# Reading the interface of a minibinder against Hel308

The starting design was a 73-residue minibinder that laid two helices across a largely helical face of its target, the ATP-binding domain of the DNA helicase Hel308 from Caldivirga maquilingensis. All structures and binding outcomes described here were computed, not measured.

Target sequence: RAGLLNGENILMVSATASGKTLLAEVAAVNNVLVNDKKSLVAVPLKALAFEKLNDFNTYSELGIRVAASTGDYNSEDKWLGSYDVIITTYEKLDSLLRLKPSWIWNVGQLIIDEIHFINDDERGPIIESIVAKLRMLNLNPQIIGLSATIGNPEELANWLNAKLVKSD

Starting binder: DKRRDEFDDEDEDEFELADEFFEALEEFREALKKAIKEAKEDGNGDRRELRERFKEYVREFNEKRREIIEEYQ

On binder helix 1, F21, L25, F28 and L32 covered a hydrophobic strip formed by the target's L5, L22, L23, V26, V29 and Y59. Helix 2 ran back alongside it, from a salt bridge between binder R47 and target E61, past the target's L33 and N30, to the target loop around G3 to L5. Each round mutated the parent, meaning the best binder up to that point.

## Helix 2 along the target's L5 loop and N30

Round 1 tested R65E, reversing the charge of a residue that had no consistent contact with the target. For this variant, the interface was predicted to bind about the same, and the parent stayed. E65 lay against target L4 and L5 and hydrogen-bonded to the L5 backbone, while binder F54 lost target L33, among other shifts. The gains and losses may have cancelled out.

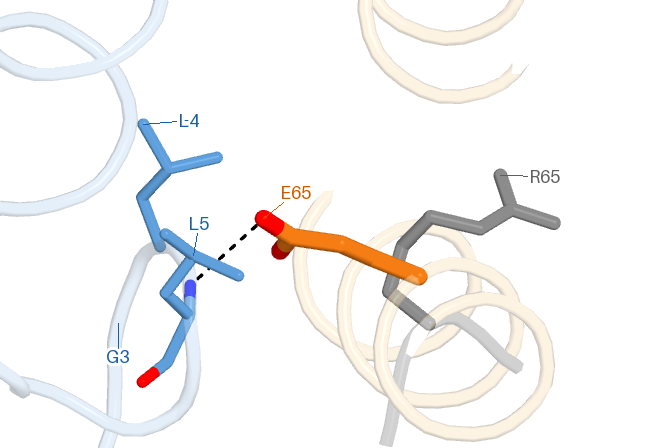
R65E beside target G3, L4 and L5, with the old side chain in gray, the new one in orange and target residues in blue. Here and below, any dashes link polar atoms that lie close in one sampled model; the text goes by what most predictions agree on, which may be fewer bonds.

Round 2 made V58Y, replacing a valine that rested on target N30 and V34. The variant was predicted to bind far worse and was dropped. It could not be placed reliably on the target, so there were no new contacts to read, but a tyrosine ring probably needed more room than this site offered.

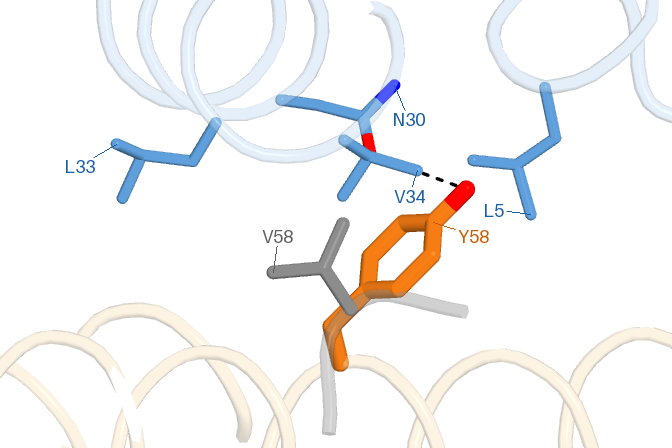
V58Y with target L5, N30, L33 and V34.

In round 3, N62D changed an asparagine that touched target G3 and hydrogen-bonded to target N30. Under this mutation, the interface was expected to become far weaker, so N62 stayed. No dependable binding mode emerged. Aspartate has nearly the same shape, but it lacks the amide's hydrogen-bond donor and adds a charge that may have been costly to bury.

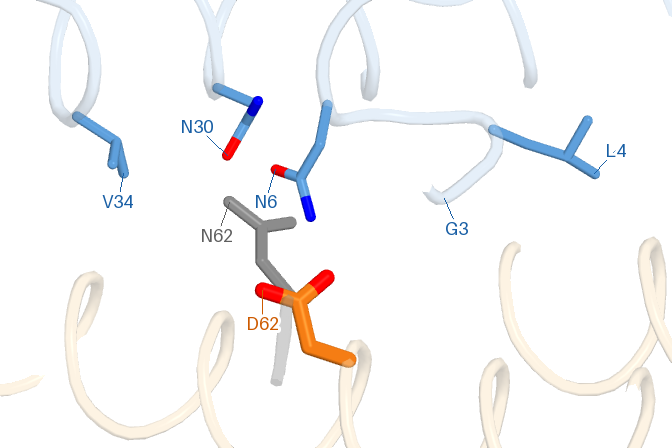
N62D near target G3, N6 and N30.

Round 4 tried I69L, where the isoleucine leaned on target L5. The modeling suggested that it loosened binding relative to the parent, and it was discarded. The variant's placement was uncertain, and the contacts did not explain why such a conservative swap mattered.

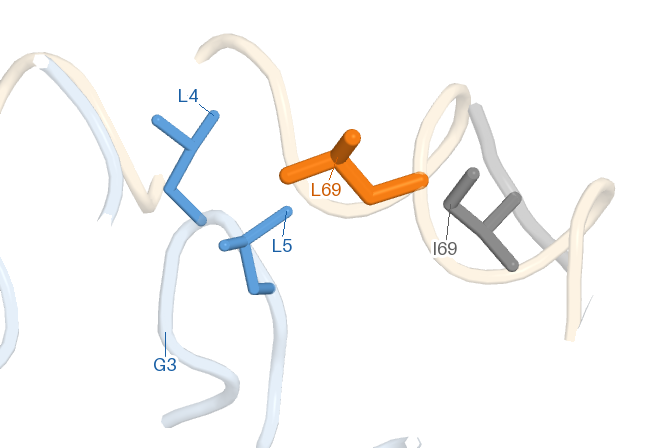
I69L next to target G3, L4 and L5.

## Along the groove from target K166 to L62

Round 5 made A18D on helix 1, at an alanine that only grazed target K166. Introducing it decreased predicted affinity, and the alanine was retained. A salt bridge to the lysine might have seemed plausible, but the variant had no well-defined position on the target. Perhaps the site was too confined for anything much larger than a methyl group.

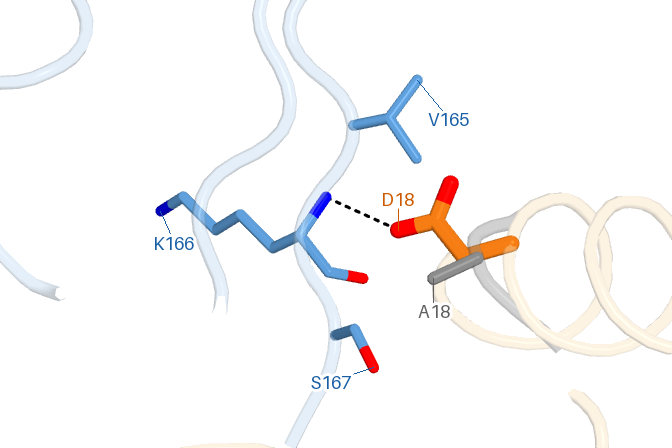
A18D beside target V165, K166 and S167.

Round 6 evaluated F28I, at a ring that contacted target V26, V29 and N30. The mutation helped predicted binding and entered the parent. I28 touched only target V26, but the whole binder shifted: its A18 met target K166 and S167, and its R29 formed a salt bridge with target E25, while some hydrophobic contacts elsewhere were lost. The smaller side chain probably let the helix settle into a better position, even though it touched less of the target itself.

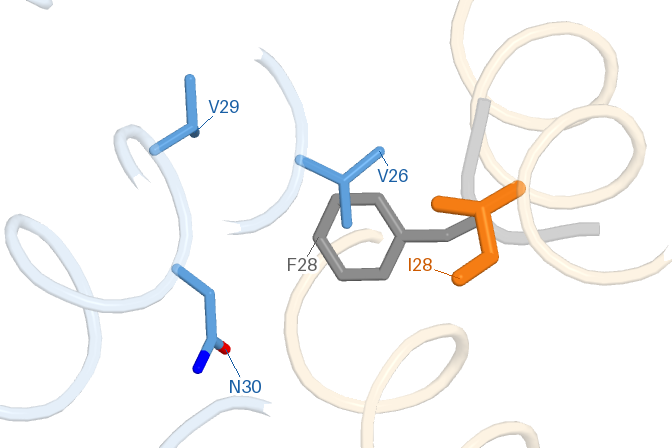
F28I with target V26, V29 and N30.

Round 7 tested L50I on helix 2, where the leucine sat against target L62. For this variant, the interface was predicted to bind far worse, and L50 stayed. No trustworthy complex was obtained. Isoleucine branches closer to the backbone, which might have disturbed either the fit against the target or the packing between the binder's own helices.

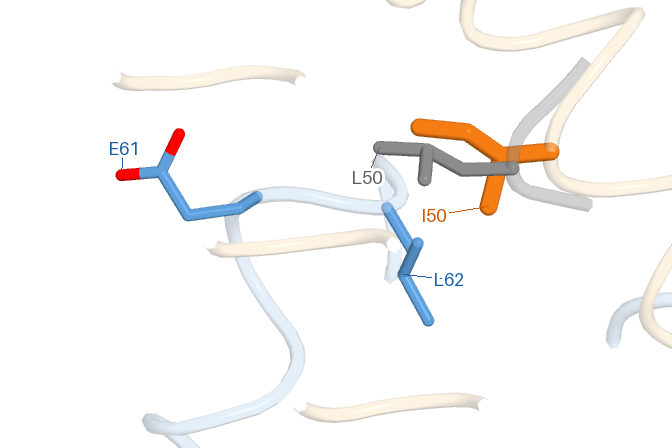
L50I near target E61 and L62.

## Both binder helices, center and rim

Round 8 combined F21L/R65E. Binder F21 had contacted target L5, L23 and V165, and R65 by now touched target L5. The variant was predicted to bind better, and both mutations were carried forward.

L21 rested on target L4, while E65 met target G3 and hydrogen-bonded to the L4 backbone. Neighbors took over the old ring's partners, with binder F22 reaching target L23 and V165 and binder L25 reaching target L5. R65E alone had been neutral in an earlier parent, which hinted at a role for F21L, but that mutation was never tested alone.

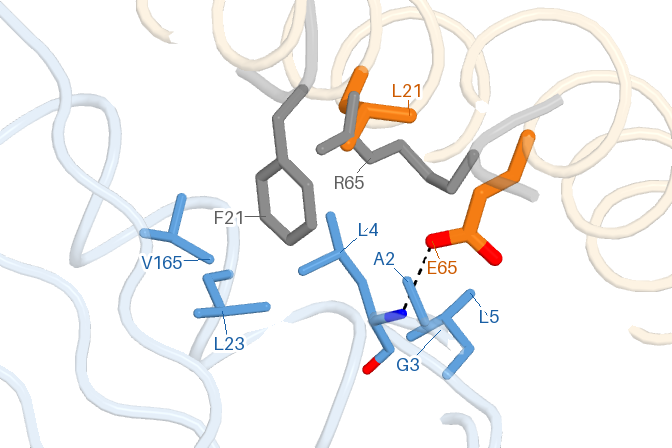
F21L/R65E among target G3, L4, L5, L23 and V165.

Round 9 brought in F15L/R29K/K33F/I69R. In the parent, F15 lay on target K166, and R29 touched target L22 and paired with target E25. Binder K33 only brushed target E25, T58 and Y59, and I69 no longer had a stable partner. Under these mutations, the interface was expected to become stronger, and the variant became the parent.

L15 made only glancing contact, and K29 kept the arginine's interactions. F33 settled on target T58 and Y59, and R69 formed a salt bridge with target E8, although it also came near the positive charge of target K163. The aromatic packing and the new charge pair were both plausible contributors, but this round could not separate them.

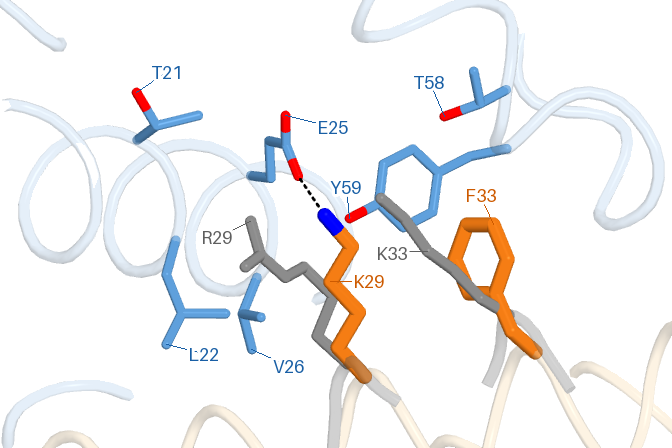
R29K/K33F with target L22, E25, T58 and Y59.

Round 10 tried A18F/I28F/E49D/F54V. Binder A18 had touched target S167, I28 had touched target V26, and F54 had covered target V29, N30 and L33, while E49 had no lasting contact. The modeled complex suggested much looser binding than the parent's, and none of the mutations was kept.

F18 reached target V165, F28 stayed on target V26, D49 remained unengaged, and V54 met target L33 and L62. Adding bulk on helix 1 while removing a broad ring from helix 2 may have spoiled the fit, though no single mutation could be blamed.

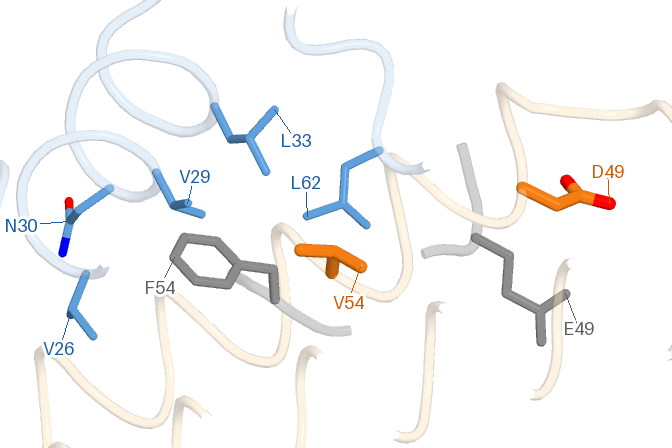
E49D/F54V, shown with target V26, V29, N30, L33 and L62.

Round 11 made V58R, with the valine now lying against target L5 and N30. Introducing arginine sharply decreased predicted affinity, so the parent stood. R58 still touched target L5 and even hydrogen-bonded to target N30, but binder L25 lost target L5, and binder R47 moved off target L62 and G63. Together with V58Y, this suggested that a large side chain here disrupted the seating of the binder.

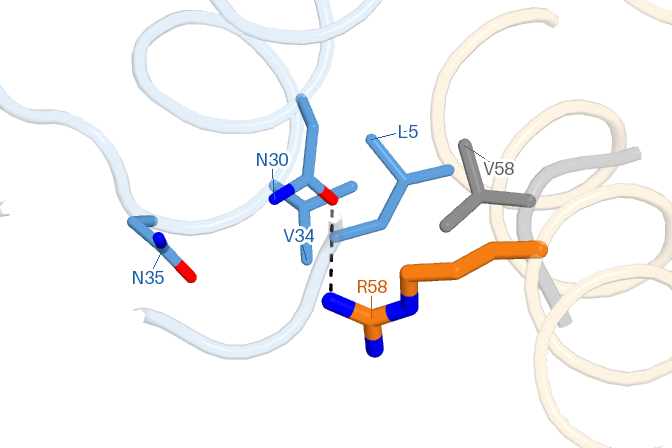
V58R beside target L5, N30, V34 and N35.

## The target's T58 to G63 edge

Round 12 evaluated F33Q, replacing the ring that lay on target T58 and Y59. It hurt predicted binding and was rejected. Q33 made no persistent contact with the target. As a single mutation, this gave direct support for the value of F33, probably because the ring covered nonpolar surface that a flexible, polar side chain left exposed.

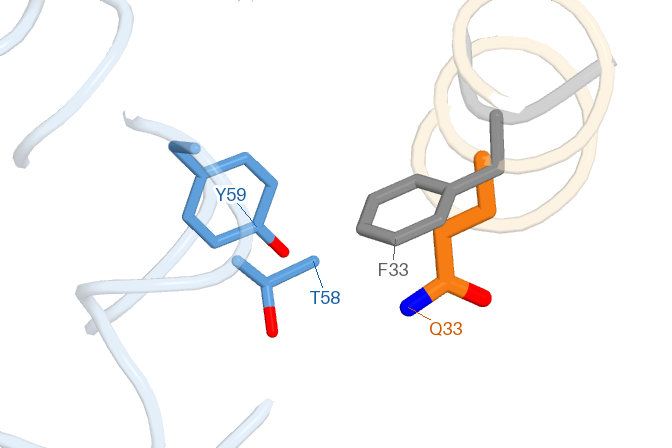
F33Q with target T58 and Y59.

Round 13 tested R47K, at an arginine that now ran along target L62 and G63. For this variant, the interface was predicted to bind no differently to speak of, and R47 was retained. K47 touched the same residues, so either long, basic side chain appeared to serve.

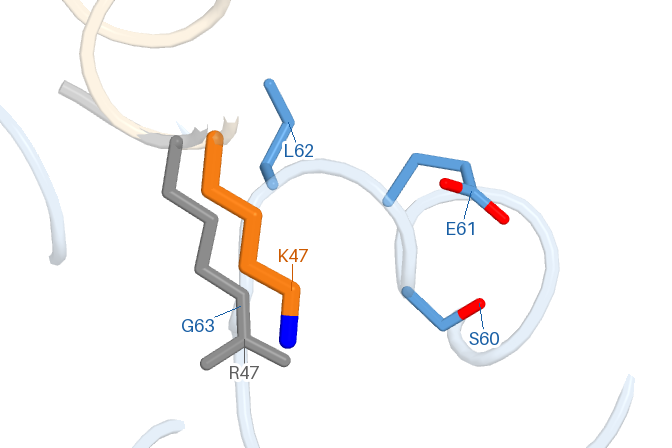
R47K alongside target S60, E61, L62 and G63.

## The target helix from G19 to L33

Round 14 made L25R, at a leucine nestled among target L5, L22, L23 and V26. The variant was predicted to bind far worse and was set aside. It gave no reliable bound arrangement. The likely cause was a long, charged side chain in the middle of a hydrophobic patch, where it would give up water without gaining an acidic partner.

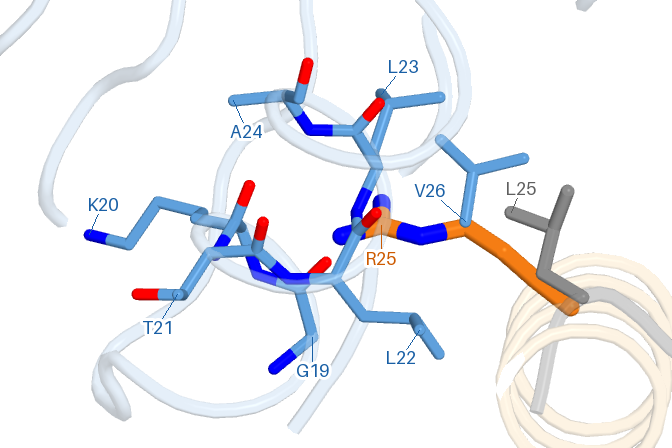
L25R overlaid on the parent's pose, with target G19, L22, L23 and V26.

Round 15 tried F22I, where the ring contacted target M12, L23 and V165. Under this mutation, the interface was expected to become stronger, and I22 joined the parent. It kept target M12 and met target G19 in place of the ring's other partners. Glycine leaves the helix backbone exposed, and a compact aliphatic side chain may have fitted that surface more closely.

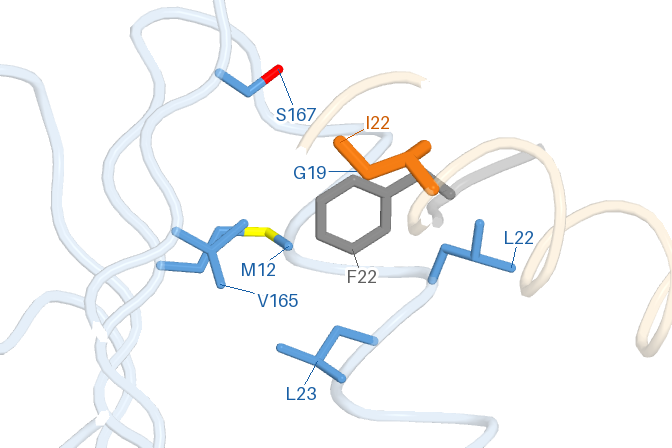
F22I among target M12, G19, L23 and V165.

Round 16 made I28F, restoring the original ring where isoleucine touched target V26. The modeled complex suggested looser binding than the parent's, so I28 stayed. F28 reached target L5 as well as V26, but binder L25 and V58 both lost their hold on target L5. The ring seemed to gain its contact at its neighbors' expense, consistent with the preference seen in round 6.

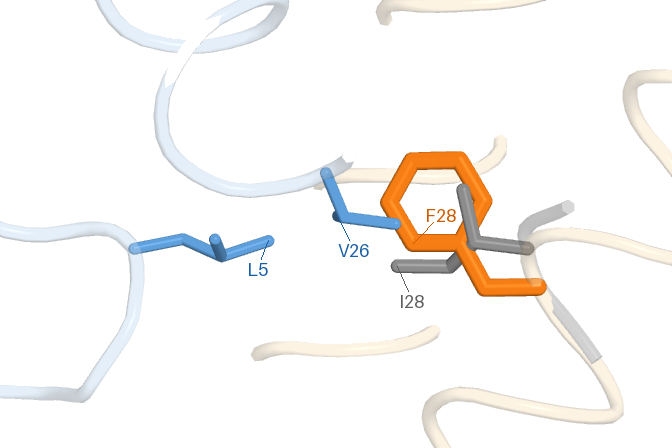
I28F next to target L5 and V26.

Round 17 paired E26Q/R51K. Binder E26 had rested on target L22, while R51 had lain against target L33 and L62 and hydrogen-bonded to the backbone of target L62 and G63. Introducing the pair left predicted affinity about unchanged, and the parent was kept. Q26 only skimmed target L22, and K51 held target L33 but lost the hydrogen bonds. New contacts from binder I36 and L50 to target L62, and from binder F54 to target V34, may have compensated.

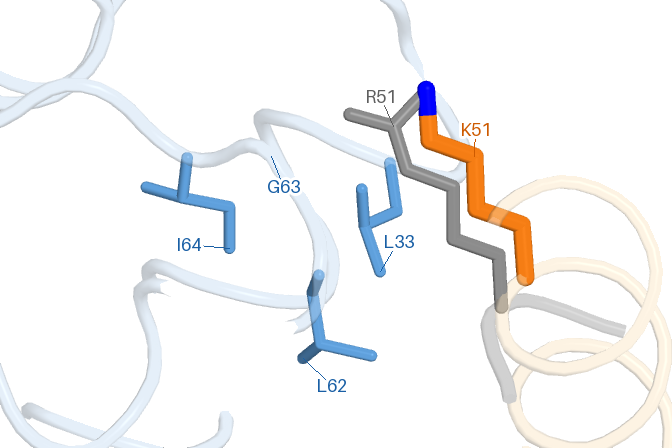
R51K with target L33, L62, G63 and I64.

Round 18 evaluated E26Q/I28F, at residues that touched target L22 and V26 respectively. The combination hurt predicted binding and was not adopted. Both new side chains kept those partners, but binder L25 lost target L5, binder R51 lost its packing against target L62, and binder V58 lost target N30. Since I28F alone had been unfavorable in the same parent, the ring was the likelier cause.

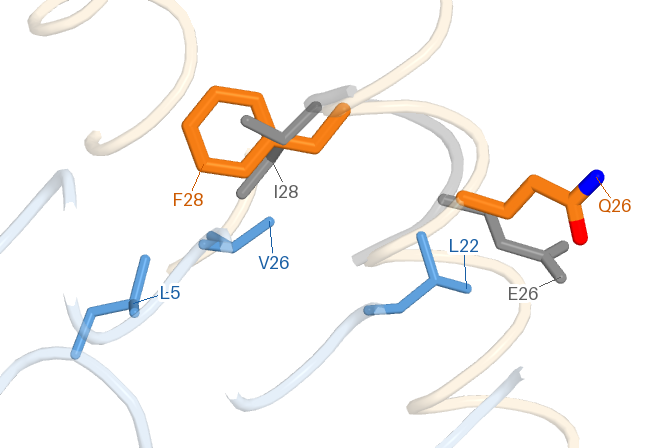
E26Q/I28F beside target L5, L22 and V26.

## The whole interface

The best design was the one from round 15, carrying F15L/F21L/F22I/F28I/R29K/K33F/R65E/I69R. It was predicted to bind far better than the start, with a confidently modeled interface.

Final binder: DKRRDEFDDEDEDELELADELIEALEEIKEALFKAIKEAKEDGNGDRRELRERFKEYVREFNEKEREIREEYQ

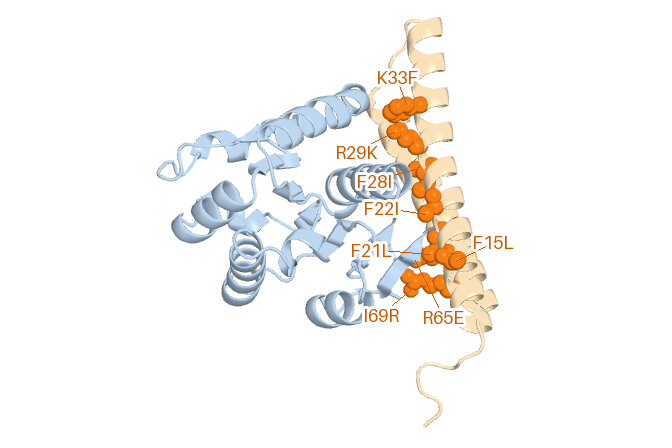
The final complex, with the target in pale blue, the binder in pale orange and side chains that differ from the start as orange spheres.

Against this target, the predictions favored a medium-sized aliphatic center on binder helix 1: L25 in the target's L5/L22/L23/V26 patch, flanked by isoleucine over phenylalanine at 22 and 28. An aromatic ring was favored at binder position 33, over target T58 and Y59. On helix 2, the best design kept a small valine at 58, leucine at 50, and F54 spread across the target helix, although F54 was only changed alongside other residues.

Polar groups sat around the rim, with binder K29, K40 and R69 pairing with target E25, E61 and E8, and binder E65 hydrogen-bonding to the target's L4 backbone. Their individual benefits were not established, and lysine was tolerated at binder positions 47 and 51.

The predictions argued against arginine at binder position 25, bulky side chains at 58, phenylalanine at 28 and, at least in the starting design, aspartate at 18 or 62. Even swaps between leucine and isoleucine were costly at 50 and 69. Overall, they favored side chains sized to let both helices sit well over those that simply reached more of the target.